The target was the addiction module toxin RelE from Actinomycetaceae.

Target sequence: MWIFQFHETGCKAVFKKFAPQQALLEDAITHALNAQLETDFVKTKLASRRTFEGLKVYECRVNTGKLPALRVAFTVRDRTVTVVYLSNHIQKSDFTHEIEAFLK

Starting antibody Fv, with heavy (HC) and light (LC) chains each numbered sequentially: VH: EVKLVESGGGLVKPGGSLKLSCAASGFTFSSLAMSWVRQTPEKRLEWVVSIDSGGRADYLDSVKGRFTVSRDNARNILYLQMTSLRSEDTAMYFCARNQRLPGSGNFSMDVWGAGTSVTVSS VL: DVLMTQTPLSLPVSLGDQASISCRSSQTLLSPGISLKADWFLQKPGQSPKLLIYKTSIRASGVPDRFSGSGSGTDFTLKISRVEAEDLGVYYCFQILSPLFTFGGGTKLEIK

Every structure and every effect on binding described here was computed, reflecting a prediction model's judgment of the interface rather than a measurement.

## Mutant 1

The first mutant combined HC N98D, HC P102R and LC I34V. In the starting template, HC N98 rested against target M1, HC P102 grazed target D27, and LC I34 lay against target Q5 and H7.

Predicted binding was greatly reduced. The complex could not be modelled reliably, so no contacts were available to explain the loss.

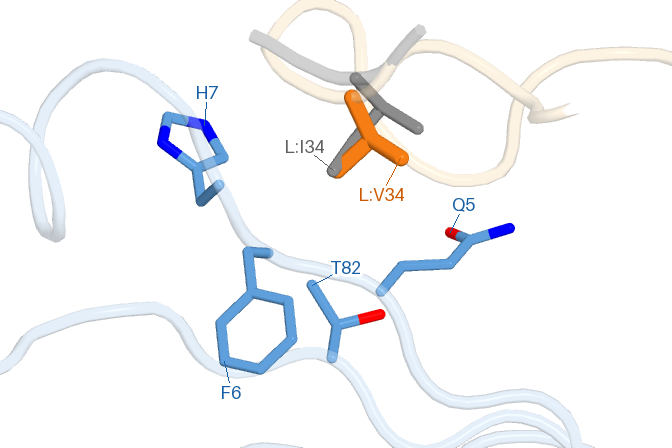
LC I34V near target Q5, F6, H7 and T82, with the old side chain in gray, the new one in orange and target residues in blue. In every panel, a dashed line is a polar contact in that particular model; the text goes by what most predictions agree on, which may be fewer bonds.

## Mutant 2

HC N106V replaced an asparagine that contacted the target's I3 and F4 and hydrogen-bonded to the F4 backbone. LC I34R replaced the isoleucine beside target Q5 and H7.

The pair underperformed in silico. LC R34 hydrogen-bonded to target Q5 and T82 and formed a salt bridge with E53, but no longer leaned on H7. HC V106 kept only the I3 contact, as a valine side chain cannot hydrogen-bond. The new polar interactions apparently did not repay these losses.

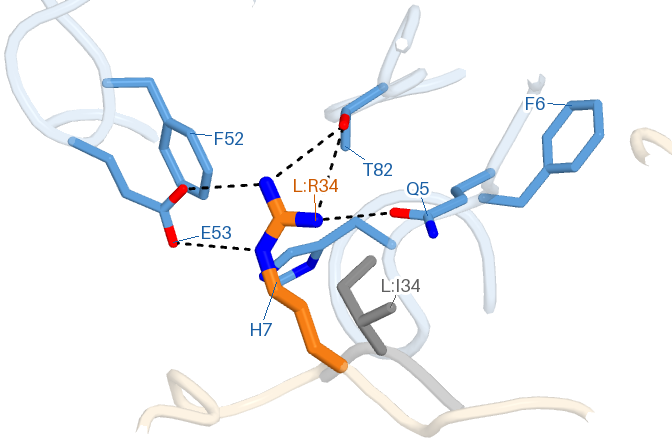
LC I34R with target Q5, H7, E53 and T82.

## Mutant 3

Next came HC G103D, LC I34S and LC S98Y. The HC G103 backbone had bonded to target D27, LC I34 had touched target Q5 and H7, and LC S98 had hydrogen-bonded to target T80.

This mutant ranked far worse and gave no dependable binding geometry. An aspartate beside target D27 could have caused charge repulsion, although either LC substitution might also have been responsible.

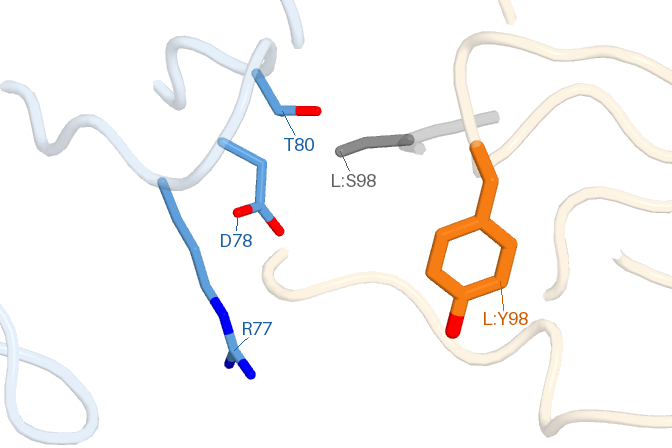
LC S98Y beside target R77, D78 and T80.

## Mutant 4

HC R100Y and HC G103A altered two CDR-H3 residues that hydrogen-bonded to a target helix, at T30 and D27 respectively.

The combination was predicted to be strongly deleterious, and the antibody's placement became uncertain. Removing a positive charge near the target's acidic E26 and D27 was one possible cause.

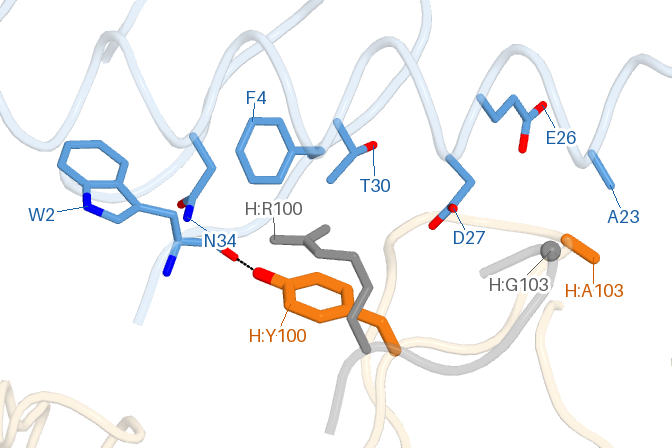
HC R100Y and HC G103A with target residues including E26, D27 and T30.

## Mutant 5

LC S35I changed a CDR-L1 serine with no consistent target contact, while LC S98G removed the CDR-L3 side chain bonded to target T80.

Predicted binding improved, and this mutant became the template. LC I35 paired backbone to backbone with target F6 and nestled against F6, E8 and F15, whereas LC G98 only skimmed the surface. HC D52 and HC R100 also gained bonds to the backbone of target M1 and W2. Covering aromatic surface while pairing with an exposed strand probably outweighed the lost serine bond.

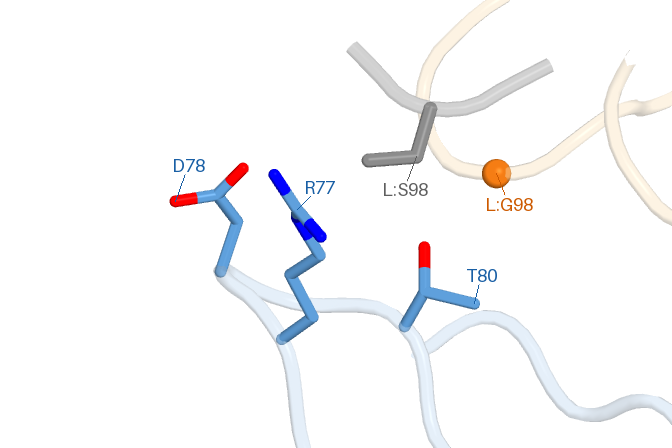
LC S98G near target R77, D78 and T80.

## Mutant 6

HC N106D and LC G98D introduced acidic side chains. HC N106 had bonded to the target's F4 backbone, and LC G98 had lightly brushed target I3, Q5 and T80.

The mutant ranked worse than the template. HC D106 retained the F4 bond and LC D98 bonded to target T80, but the backbones of HC G103 and HC S104 let go of target D27. Added negative charge may have been unwelcome near the acidic D27 and D78.

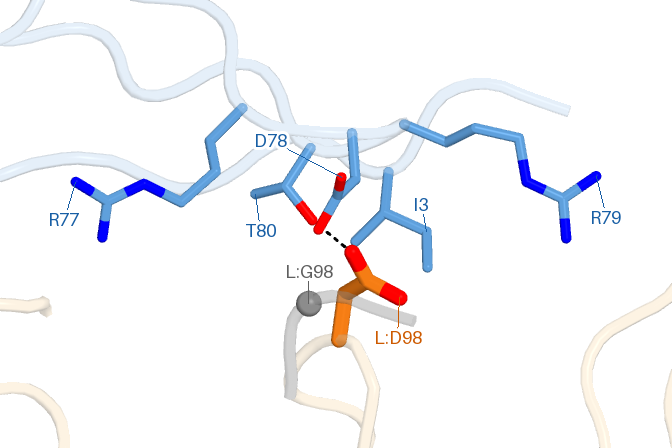
LC G98D with target I3, D78, R79 and T80.

## Mutant 7

HC N106I again replaced the partner of the target's F4 backbone. It came with LC G33Y, at a glycine whose backbone paired with that of target E8.

Together they reduced predicted binding. LC Y33 preserved the pairing and added contact with target H7, but HC I106 lost its hydrogen bond and hardly reached F4. As with valine, a nonpolar side chain seemed a poor match for exposed backbone.

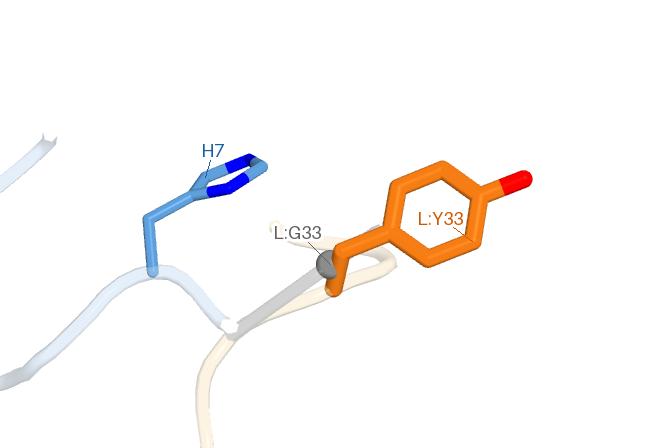
LC G33Y next to target H7.

## Mutant 8

HC R100K shortened a residue that bonded to the target's W2 backbone and lay against F4. LC P99F replaced a proline in marginal contact with target T80.

This mutant outperformed the template in silico and replaced it. HC K100 gave up the arginine's contacts, but LC F99 settled against target M1, I3 and R79. Nearby, LC F101 gained contact with I3, and LC K37 formed a salt bridge with target E26. Aromatic coverage of the hydrophobic N-terminus was the likeliest benefit.

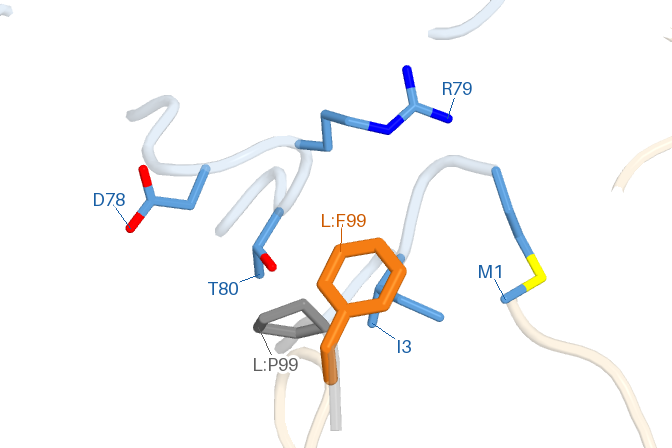
LC P99F among target M1, I3, R79 and T80.

## Mutant 9

LC I34Y and LC G98T enlarged residues flanking target Q5. The isoleucine touched Q5 and H7, and the glycine's backbone by now bonded to Q5.

Predicted binding fell sharply. Both positions kept their contacts, and LC Y34 also reached target T82, but LC I35 slipped off target H7 and LC F101 off I3. Extra bulk may have displaced these neighbors, though such modest shifts did not fully explain the drop.

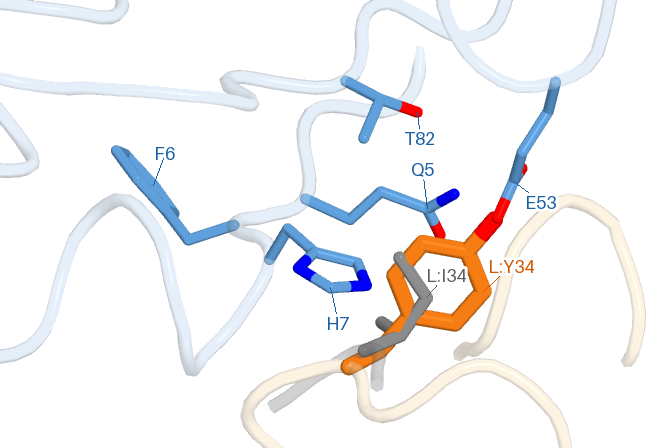
LC I34Y with target Q5, H7, E53 and T82.

## Mutant 10

This mutant carried HC S53Q, LC P32K and LC A60F. Of the original residues, only LC P32 had even a slight contact, with target H7.

The set was predicted to be beneficial, and all three substitutions entered the template. LC K32 still just brushed H7, and the other two stayed clear of the target, so the contacts offered no explanation.

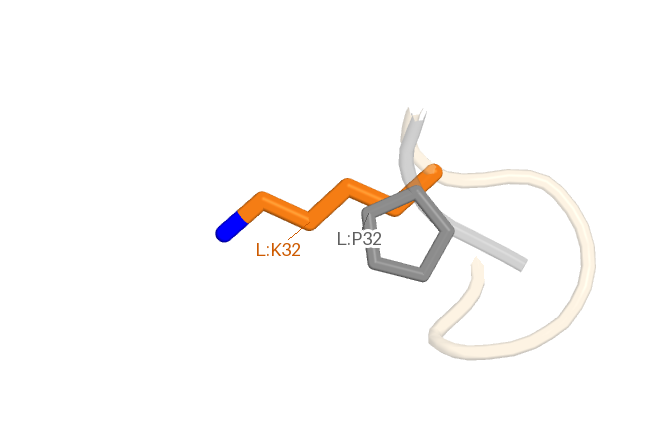
LC P32K, with no target residue close enough to be drawn.

## Mutant 11

LC K32S changed the lysine at the fringe of target H7, and LC G98N changed the glycine bonded to target Q5.

The result underperformed in silico. LC S32 remained peripheral and LC N98 added a side-chain bond to Q5, yet LC F101 lost target I3, as it had with threonine at LC 98. A side chain there may have disturbed the seating of CDR-L3.

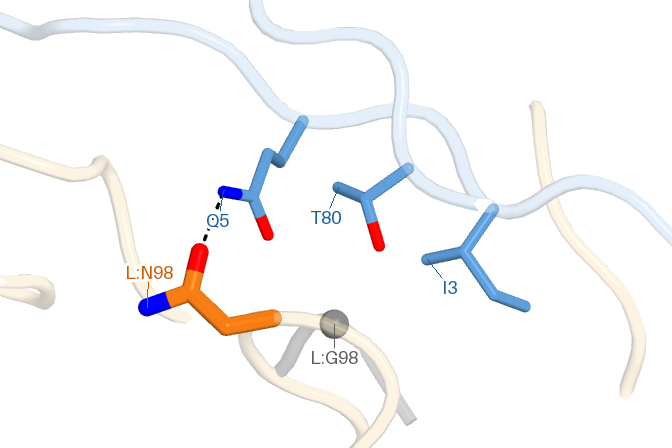
LC G98N near target I3, Q5 and T80.

## Mutant 12

HC G103K and LC K55R both faced the acidic target helix, where the glycine's backbone bonded to D27 and the lysine formed a salt bridge with E26.

The mutant ranked better and became the new template. Both interactions survived, while HC K103 stretched across target A23 and L24 and LC R55 also covered A23. Elsewhere, HC R56 traded an unfavorable position beside target R79 for a salt bridge with E38. Long basic side chains probably suited this helix because their stems covered nonpolar surface while their tips complemented its charge.

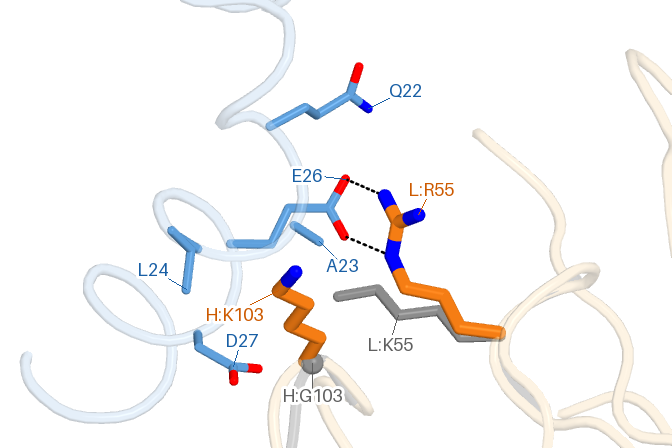
HC G103K and LC K55R with target A23, L24, E26 and D27.

## Mutant 13

LC I34Y, at the contact with target Q5 and H7, was now paired with LC R55K, reverting the arginine that engaged target A23 and E26.

A large reduction in predicted binding followed. LC Y34 again added target T82 and LC K55 kept the E26 bridge, but HC K103 lost target A23 and D27, and HC R56 lost E38. Since earlier templates had tolerated LC K55, suspicion fell mainly on the tyrosine, although it was never tried alone.

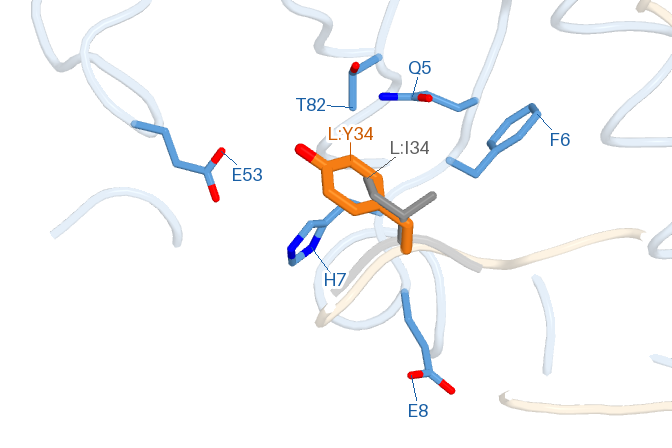
LC I34Y beside target Q5, H7, E8 and T82.

## Mutant 14

HC K100N neutralized a lysine that had come to form a salt bridge with target D27. LC F99Y added a hydroxyl to the ring lying on target M1, I3 and R79.

The changes were predicted to be deleterious. LC Y99 kept its contacts and gained hydrogen bonds to M1 and R79, but HC N100 disengaged, and HC K103 left target A23 and L24. Losing the positive charge plausibly loosened the hold of CDR-H3 on the helix.

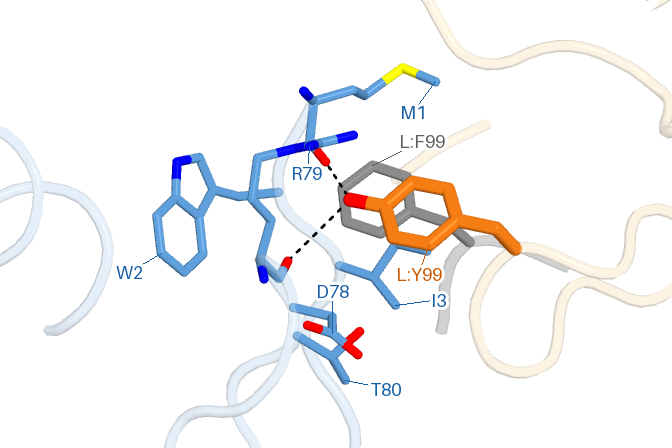
LC F99Y with target M1, I3 and R79.

## Mutant 15

HC D58Y replaced a salt-bridge partner of target R79, and HC G105S replaced a glycine whose backbone bonded to target D27.

Predicted binding was essentially unchanged, and the template was kept. HC Y58 lay against target M1 and R79 and hydrogen-bonded to R79, while HC S105 made only glancing contacts. HC R56 lost its bridge to target E38. New surface contact may have roughly balanced the lost polar interactions.

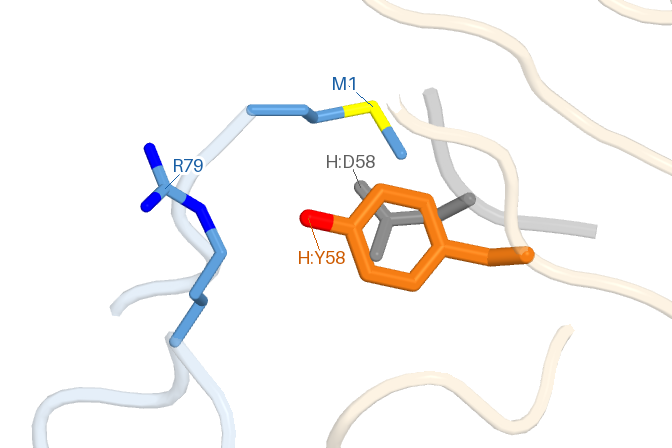
HC D58Y with target M1 and R79.

## The final design

Mutant 12 was the best overall, ranking far better than the start with a confidently predicted interface. It carried HC S53Q, R100K and G103K, together with LC P32K, S35I, K55R, A60F, S98G and P99F.

Final sequence: VH: EVKLVESGGGLVKPGGSLKLSCAASGFTFSSLAMSWVRQTPEKRLEWVVSIDQGGRADYLDSVKGRFTVSRDNARNILYLQMTSLRSEDTAMYFCARNQKLPKSGNFSMDVWGAGTSVTVSS VL: DVLMTQTPLSLPVSLGDQASISCRSSQTLLSKGIILKADWFLQKPGQSPKLLIYRTSIRFSGVPDRFSGSGSGTDFTLKISRVEAEDLGVYYCFQILGFLFTFGGGTKLEIK

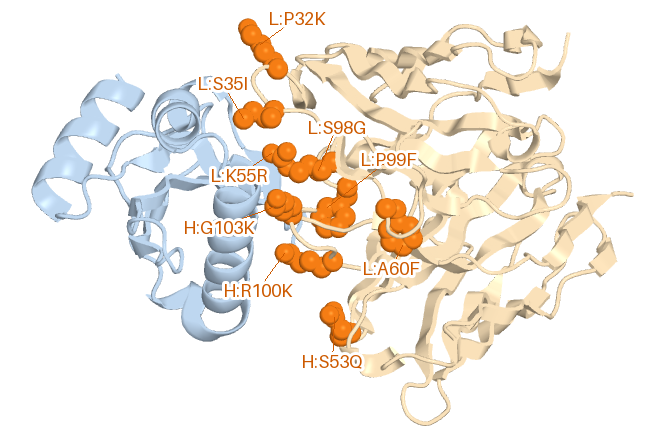
The final complex, with the target in pale blue, the antibody in pale orange and side chains that differ from the start as orange spheres.

## What RelE wanted from a binder

The predictions favored a binder that gripped the target's N-terminal strand and the neighboring acidic helix together, although substitutions always came in groups and individual roles remained inferences.

Along the strand, they favored hydrophobic cover: phenylalanines at LC 99 and 101 over target M1 and I3, and isoleucines at LC 34, by Q5 and H7, and LC 35, by F6 and F15. Exposed target backbone was met by the HC N106 side chain at F4 and by LC backbone at F6 and E8. On the helix, they favored long basic residues at HC 100, HC 103, LC 37 and LC 55, around target A23, L24, E26 and D27. Target R79 appeared to accept either aspartate or tyrosine at HC 58.

The predictions disfavored mutants that replaced LC I34 or HC N106, put a side chain back on LC G98, removed the charge at HC 100, or added acidic residues to CDR-H3. Extra hydrogen bonds did not improve predicted binding when established contacts were lost along the way.